A surface that mixes exposed hydrophobic side chains with polar and acidic groups poses a double problem: a binder has to cover the former without stranding the latter away from water. The target here, a carboxypeptidase regulatory-like domain-containing protein from Thermaceae, offered such a site, with strands bearing valine and isoleucine bordered by more polar residues. The binder was a nanobody. Every structure and binding outcome described here came from computational prediction, not measurement.

Target sequence: MRPMQALLALGILLTLGACGGGGGGGFSGTVTAPAGATVQGTVVLACFYLAATDSCDQDKSKTTSINTSGRSGNFSIEGLAAGDYVIVAQNEAQGLIGIYLDSQGNPAIVKPPRSGINIQLVQP

Starting nanobody: QLQLVESGGGLVQAGGSLRLSCTASGSSLLKGWFRQGPGKEREFVAYILKVAGITYYADSVKGRFTISRDNAKNTLYLQMNSLKSEDTAVYYCAAKGMFPDGSYVWGKGTRVTVSS

The predicted pose of the binder on its target:
């Protein structure tokens, strides 16, 4: 029986070119790893945020992977439905996580399109 | 101010189970469990985002520990099953503060001792 608490796929799901039909756009930005770590293998989740249930809509949420080596890498997630999103990054192999924050230090709720989404991975 | 209070620690035989609780005041970005074993640095155990209930576990506890929360009680739980002697530690609840530097707010810790 598979545990249901991890939504970030361990295998990379490449849905490039899938078009839902919306004109919502996408997110782009940069993920940075701490010293001594790499961004390679980081999965970025655009969680379509359902405030009433504090959950991600699995059908509207999308992921992308960062395959570049080094401490910094760019990501882009396109084809998103219009709505409110929370952006999370996870590097499971290195035990690193990050979330895009607002100026108050809370998870930022953002609408596509938006660039400049910069996430610092940390060891929790 | 954000404050975290842990409970549920104790002495348990190897192979046994224990459930830790952490009650938090206010809203926080991250809630997680960390532990510090004798003579060791504090290490990550499990983490749950307040937003969307996303969870993550250290490799050493995957499949044995489960983090969960009760939003109505503003309480975080750590269910620890199949305990091993190496799980002996002071367990801390942590949340990322609202300060720009991203520092954590820590509880005082609760001791877990796993006897063989």
């Amino acid at each position: 029986m598979r545990p249901m608490q991890a939504l970030l796929a361990l295998g990379i799901l490449l849905t490039l070119g899938a078009c839902g039909g919306g004109g919502g756009g996408g997110f782009s930005g940069t993920v940075t790893a701490p010293a001594g770590a790499t961004v390679q293998g980081t999965v970025v989740l655009a969680c379509f945020y359902l405030a009433a249930t504090d959950s991600c809509d699995q059908d509207k949420s999308k992921t992308t992977s960062i395959n570049t080596s080094g401490r910094s890498g760019n990501f882009s997630i396109e084809g998103l439905a219009a709505g409110d999103y929370v952006i999370v990054a996870q590097n499971e192999a290195q035990g690193l996580i990050g979330i895009y924050l607002d100026s108050q230090g809370n998870p930022a709720i953002v609408k596509p399109p938006r660039s400049g989404i910069n996430i610092q991975l940390v060891q929790p | 101010q954000l404050q975290l209070v842990e409970s549920g620690g104790g002495l348990v035989q190897a192979g046994g189970s224990l459930r830790l609780s952490c009650t938090a005041s206010g809203s926080s970005l991250l809630k997680g469990w960390f532990r510090q074993g004798p003579g060791k640095e504090r290490e990550f155990v499990a983490y749950i985002l307040k937003v969307a209930g996303i969870t993550y576990y250290a490799d050493s506890v995957k499949g044995r520990f489960t983090i969960s929360r009760d939003n109505a009680k503003n309480t975080l739980y750590l269910q620890m099953n199949s305990l091993k002697s190496e799980d002996t530690a002071v367990y801390y609840c942590a949340a990322k503060g609202m300060f720009p530097d991203g520092s954590y707010v820590w509880g005082k810790g609760t001791r877990v001792t796993v006897s063989s």

Residues are numbered sequentially along each chain, not by an antibody scheme. Each candidate was compared with the parent sequence, meaning the best design up to that point.

## Candidate 1: position 96

Arginine in place of Lys96, at the base of the binder's CDR3, was strongly favored by the calculation. The starting nanobody could not be placed reliably on the target, whereas Arg96 lay against target Val122 and hydrogen-bonded to the backbone of target Gln123. Its broad guanidinium group may have suited this spot better than lysine's amine. This candidate became the parent sequence.

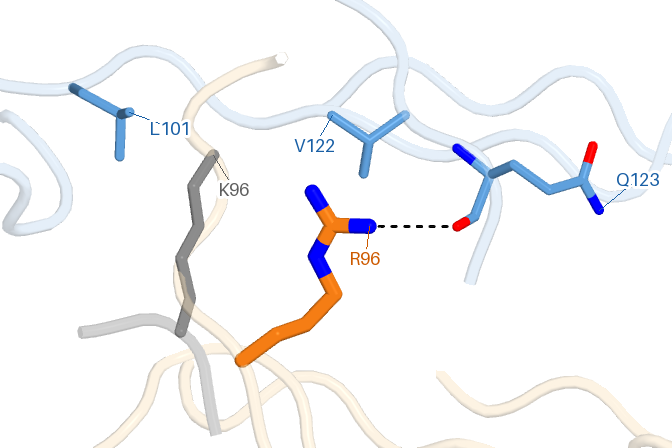
Arginine (orange) in place of Lys96 (gray), with target Leu101, Val122 and Gln123 in blue. These views use one predicted model apiece and draw its polar contacts as dashes; the text goes by what most predictions agree on, which may be fewer bonds.

## Candidate 2: position 52

With tyrosine in place of Ala52 in CDR2, computed binding went down sharply. The alanine had only grazed target Cys47, Asp54 and Cys56, and the variant had no dependable binding mode. Light contact need not mean spare room, and the ring probably did not fit.

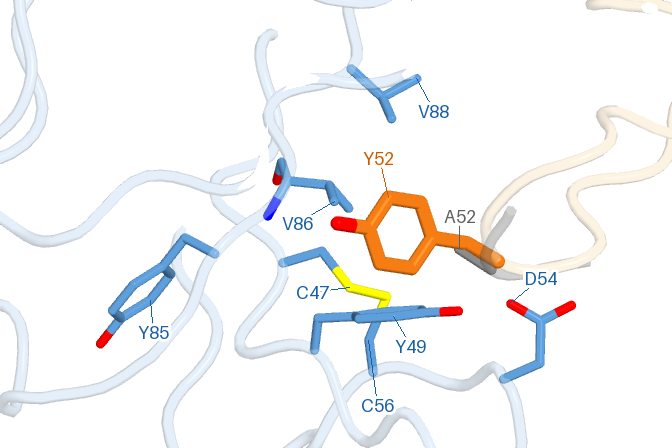
Tyrosine in place of Ala52, overlaid on the parent pose near target Cys47, Tyr49, Asp54 and Cys56.

## Candidate 3: position 30

Aspartate in place of Leu30 in CDR1 was predicted to be tolerated, with little net change. Leucine had rested on target Ile97 and Pro124, while aspartate found no lasting partner. The binder shifted, losing some contacts but bringing its Phe34 and Phe44 onto target Pro124 and its Ala52 onto target Tyr49, which may have compensated. The parent sequence was kept.

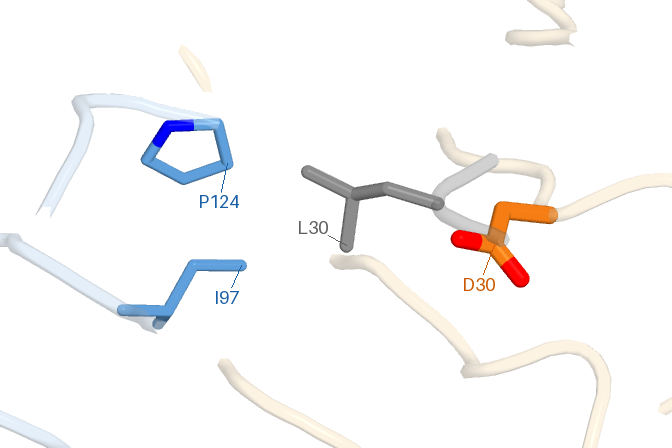
Aspartate in place of Leu30, with target Ile97 and Pro124.

## Candidate 4: position 29

The predicted effect of aspartate in place of Leu29, also in CDR1, was negative. The leucine's contact with target Pro107 disappeared and the pose moved. Binder Leu30 left target Ile97 and Pro124, and binder Arg96 lost its hydrogen bond. A new salt bridge from binder Lys62 to target Glu92 apparently did not repay these losses.

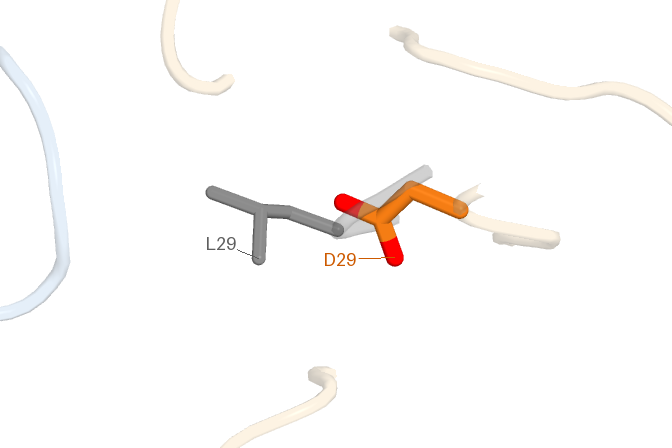
Aspartate in place of Leu29, with the parent overlaid on the new pose and no target residue close enough to draw.

## Candidate 5: positions 52 and 55

Tryptophan in place of Ala52, together with glycine in place of Thr55, was heavily disfavored. Both CDR2 residues had touched the target only lightly, the threonine at target Gln90, yet no reliable complex was predicted after the change. Crowding by the indole or a loop loosened by glycine could have been responsible, but their effects were not separated.

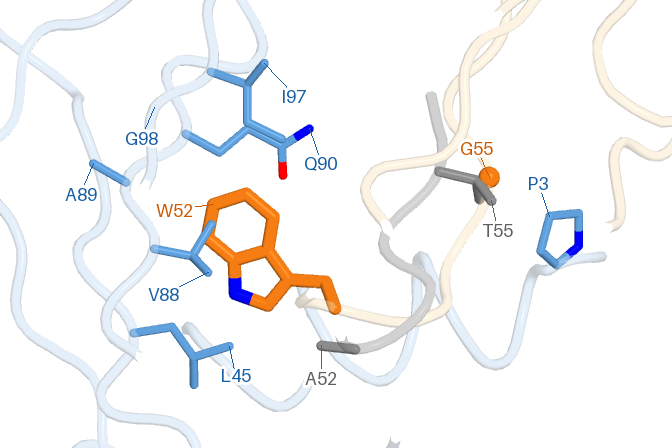
Tryptophan in place of Ala52 and glycine in place of Thr55, overlaid on the parent pose near target Leu45, Val88, Gln90 and Ile97.

## Candidate 6: positions 50 and 54

This candidate carried tyrosine in place of Lys50 and aspartate in place of Ile54, a CDR2 pair predicted to be very damaging. The lysine had brushed target Asp54, and the isoleucine had covered target Val88. The variant could not be positioned with confidence. A carboxylate facing valine is a plausible cause, as is the loss of positive charge near an acid.

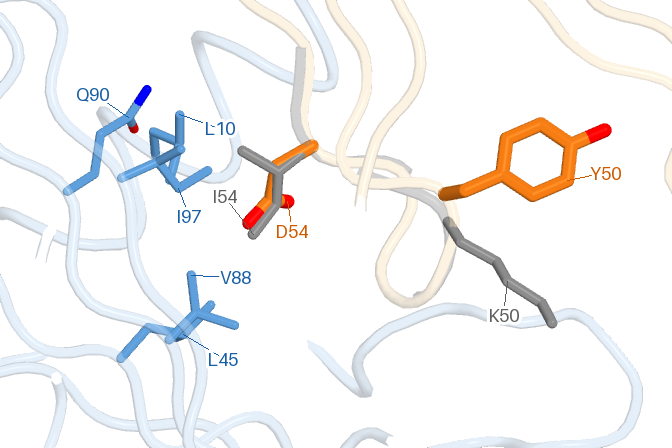
Tyrosine in place of Lys50 and aspartate in place of Ile54, overlaid on the parent pose near target Leu45, Val88, Gln90 and Ile97.

## Candidate 7: position 52

Computed binding fell steeply with valine in place of Ala52. Alanine's glancing contacts around target Asp54 and Cys56 again gave way to an uncertain pose. Valine adds only two carbons, but it branches next to the backbone. Taken with the aromatic variants, this suggested a tight size limit here.

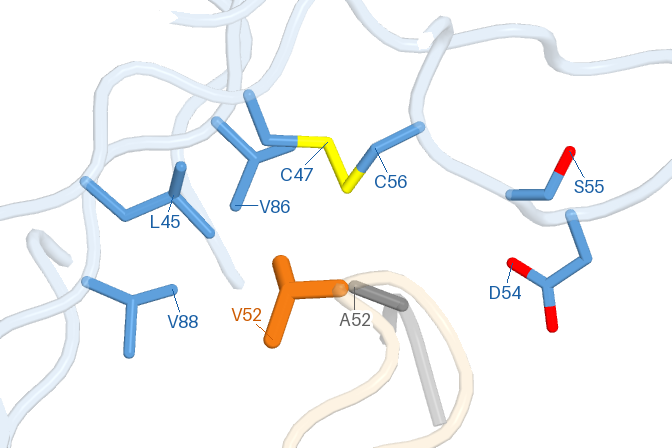
Valine in place of Ala52, with target Cys47, Asp54, Cys56, Val86 and Val88.

## Candidate 8: position 100

Glycine in place of Pro100 in CDR3 was disfavored by the calculation. Proline had leaned on target Gln120, and glycine held no stable contact. Binder Met98 also lost target Ile97 and binder Tyr56 lost target Gly95, although some packing formed elsewhere. The proline ring may have both supplied surface and held the loop in shape.

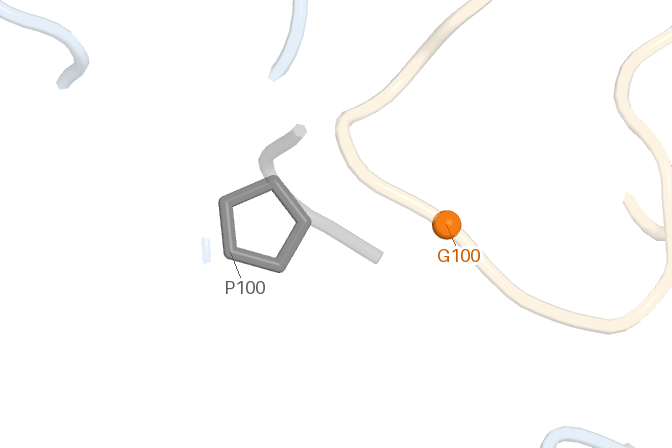
Glycine in place of Pro100, with the parent overlaid on the new pose and no target residue in drawing range.

## Candidate 9: position 30

Phenylalanine in place of Leu30 had a negative predicted effect. The ring kept leucine's contact with target Pro124 but lost target Ile97, while binder Phe34, Phe44 and Tyr104 gained interactions with that same proline. Aspartate had given up Ile97 without penalty, so this loss alone did not explain the result. The bulky ring may simply have been harder to accommodate.

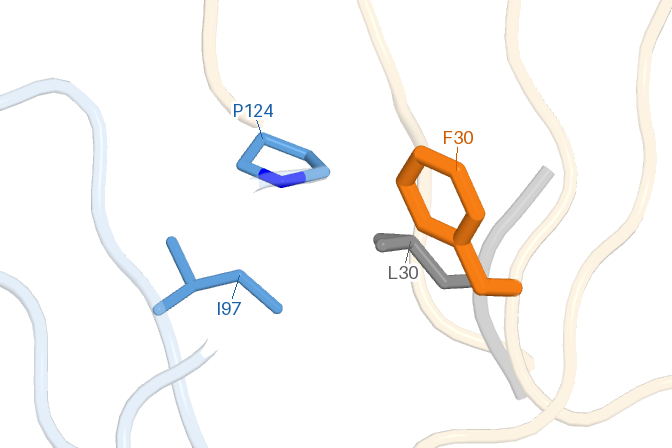
Phenylalanine in place of Leu30, with target Ile97 and Pro124.

## Candidate 10: position 47

Glutamate in place of Tyr47, on the strand entering CDR2, was predicted to be severely damaging. Tyrosine had hydrogen-bonded to target Gln90 while lying against target Ile97 and Pro124. With glutamate, no trustworthy pose emerged. A carboxylate can accept hydrogen bonds, but it probably made a poor cover for those nonpolar residues.

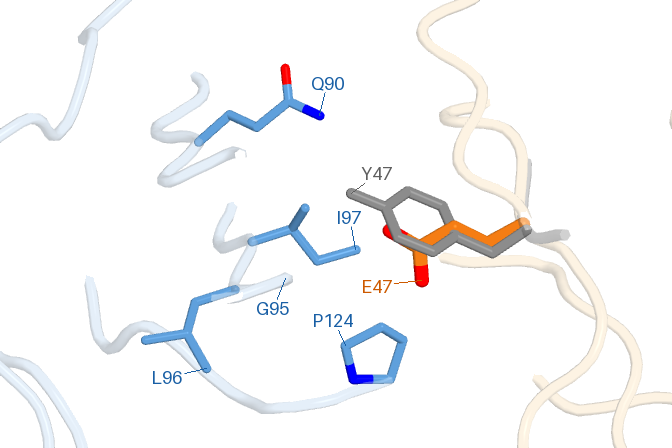
Glutamate in place of Tyr47, with target Gln90, Ile97 and Pro124.

## Candidate 11: positions 50 and 99

With arginine in place of both Lys50 in CDR2 and Phe99 in CDR3, computed binding went up greatly. Where lysine had hardly reached target Asp54, Arg50 pressed against it and formed a salt bridge. Arg99 traded phenylalanine's packing on target Leu101 and Gly105 for a hydrogen bond to the backbone of target Ser103. Elsewhere, binder Leu49 gained target Ile97, binder Leu30 lost target Pro124, and binder Arg96 lost its hydrogen bond.

Long hydrogen-bond donors seemed to suit the site's polar border, though this candidate could not divide the credit between them. Both substitutions entered the parent sequence.

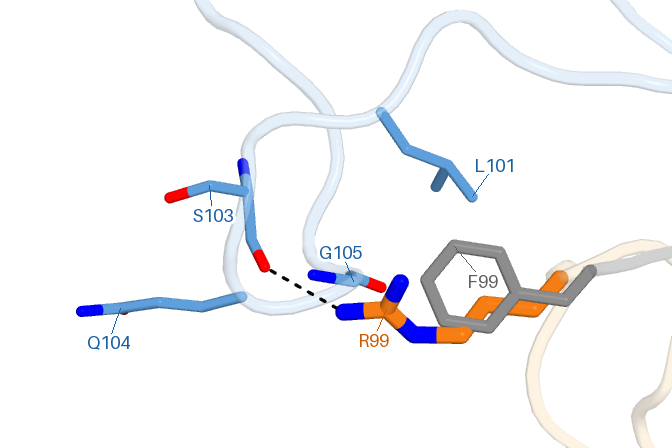
Arginine in place of Phe99, with target Leu101, Ser103, Gln104 and Gly105.

## Candidate 12: position 103

Glutamine in place of the binder's Ser103, in CDR3, was predicted to be advantageous. Neither residue engaged the target consistently, so the contacts did not explain the gain, although an effect on loop conformation was possible. The substitution was carried forward.

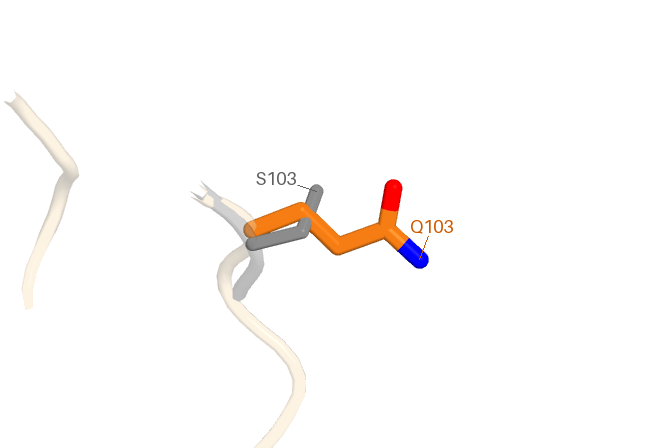
Glutamine in place of binder Ser103, with no target residue near enough to show.

## Candidate 13: position 47

The calculation strongly disfavored methionine in place of Tyr47. Methionine only skimmed target Pro124, giving up tyrosine's contact with target Ile97 and its hydrogen bond to target Gln90. Binder Arg96 regained its hydrogen bond, but in CDR2, Arg50 lost its packing on target Asp54 and Ala52 lost a backbone-to-backbone hydrogen bond with that residue. Hydrophobicity alone therefore seemed insufficient at position 47.

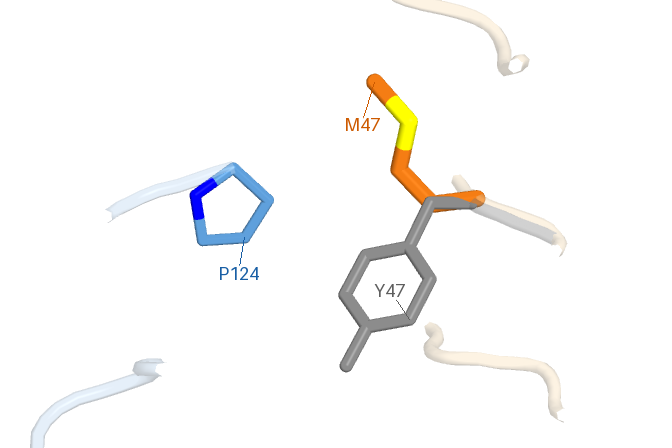
Methionine in place of Tyr47, with the parent overlaid on the new pose beside target Pro124.

## Candidate 14: position 50

Asparagine in place of Arg50 lowered computed binding. The short, neutral amide scarcely met target Asp54, and the salt bridge vanished. Among other rearrangements, binder Val51 lost target Ile99 and binder Ile54 lost target Gln90. This single substitution supported a contribution from Arg50 itself, probably through both charge and reach.

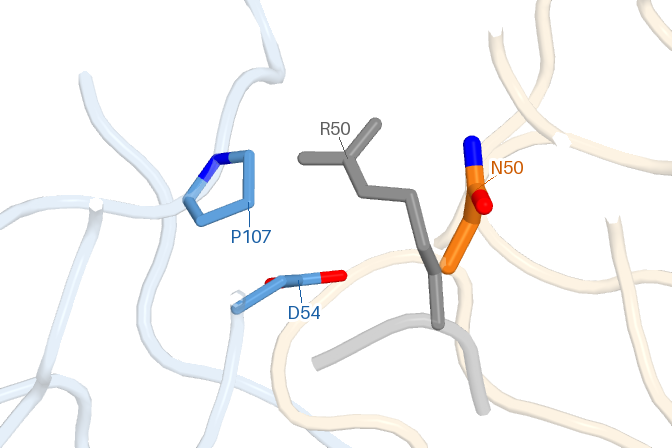
Asparagine in place of Arg50, with target Asp54 and Pro107.

## Candidate 15: positions 98 and 99

For phenylalanine in place of Met98 combined with glycine in place of Arg99, the predicted effect was strongly negative. Methionine had spanned target Ile97, Gly98, Ile99, Leu101 and Val122, and phenylalanine retained all but Leu101. Glycine lost the hydrogen bond to target Ser103, and CDR2 shed contacts with target Asp54 and Ile99. The rigid ring, the missing arginine or both may have unsettled the fit.

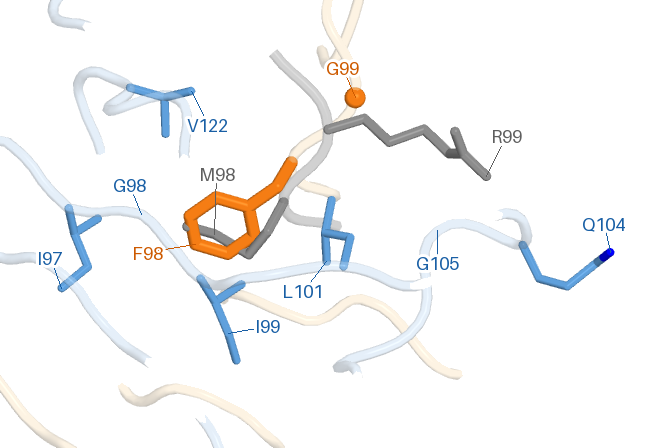
Phenylalanine in place of Met98 and glycine in place of Arg99, with target Ile97, Gly98, Ile99, Leu101 and Val122.

## Candidate 16: position 55

Tyrosine in place of Thr55, at the end of CDR2, was predicted to be damaging. The hydrogen bond to target Gln90 survived, since it came from the binder's backbone. Binder Leu30 regained target Pro124, but binder Ala52 lost its backbone pairing with target Asp54, suggesting that the larger side chain disturbed the loop.

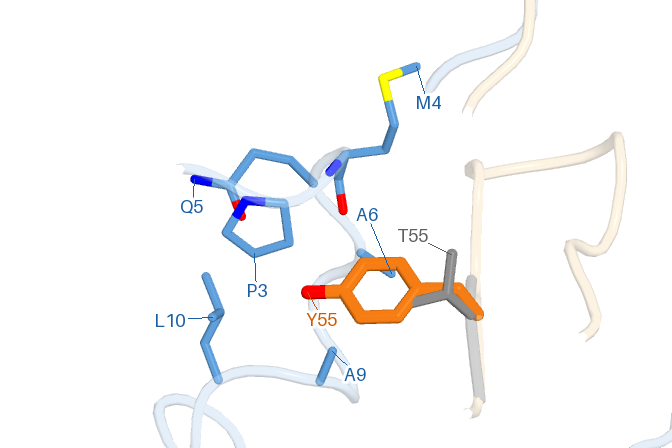
Tyrosine in place of Thr55, with the parent overlaid on the new pose near target Pro3, Met4, Gln5 and Ala6.

## The resulting design

Candidate 12 was the best overall, with a confidently modelled interface and computed binding far above that of the start. It carried arginine in place of Lys50, Lys96 and Phe99, and glutamine in place of Ser103.

Final nanobody: QLQLVESGGGLVQAGGSLRLSCTASGSSLLKGWFRQGPGKEREFVAYILRVAGITYYADSVKGRFTISRDNAKNTLYLQMNSLKSEDTAVYYCAARGMRPDGQYVWGKGTRVTVSS

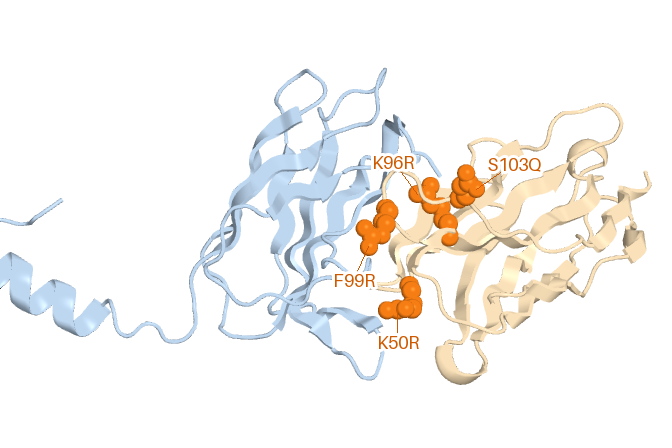
The final complex, with the target pale blue, the binder pale orange and side chains that differ from the start as orange spheres.

## What this target asked of a binder

The predictions favored a hydrophobic center with polar anchors around it. Binder Leu49, Val51, Ile54 and Met98 together covered the target's strand residues Val86, Val88, Ile97 and Ile99. Binder Tyr47 supplied both an aromatic face and a hydrogen bond, while binder Leu29 and Pro100 added nonpolar contact at the edges.

Around that center, the calculations preferred arginine at binder position 50 for target Asp54 and at position 96 for target Val122. Arginine at 99, reaching the backbone of target Ser103, also appeared suitable, although it was never varied alone. Glutamine was favored at binder position 103 without an evident partner.

The predictions argued most strongly against enlarging binder Ala52 or replacing Tyr47 with an acidic or flexible nonpolar side chain. They also disfavored aspartate at binder position 29, glycine at 100 and aromatic rings at 30 or 55. Added bulk was thus no general route to better predicted binding, which favored a small residue where space seemed tight and long, positively charged donors along the polar border.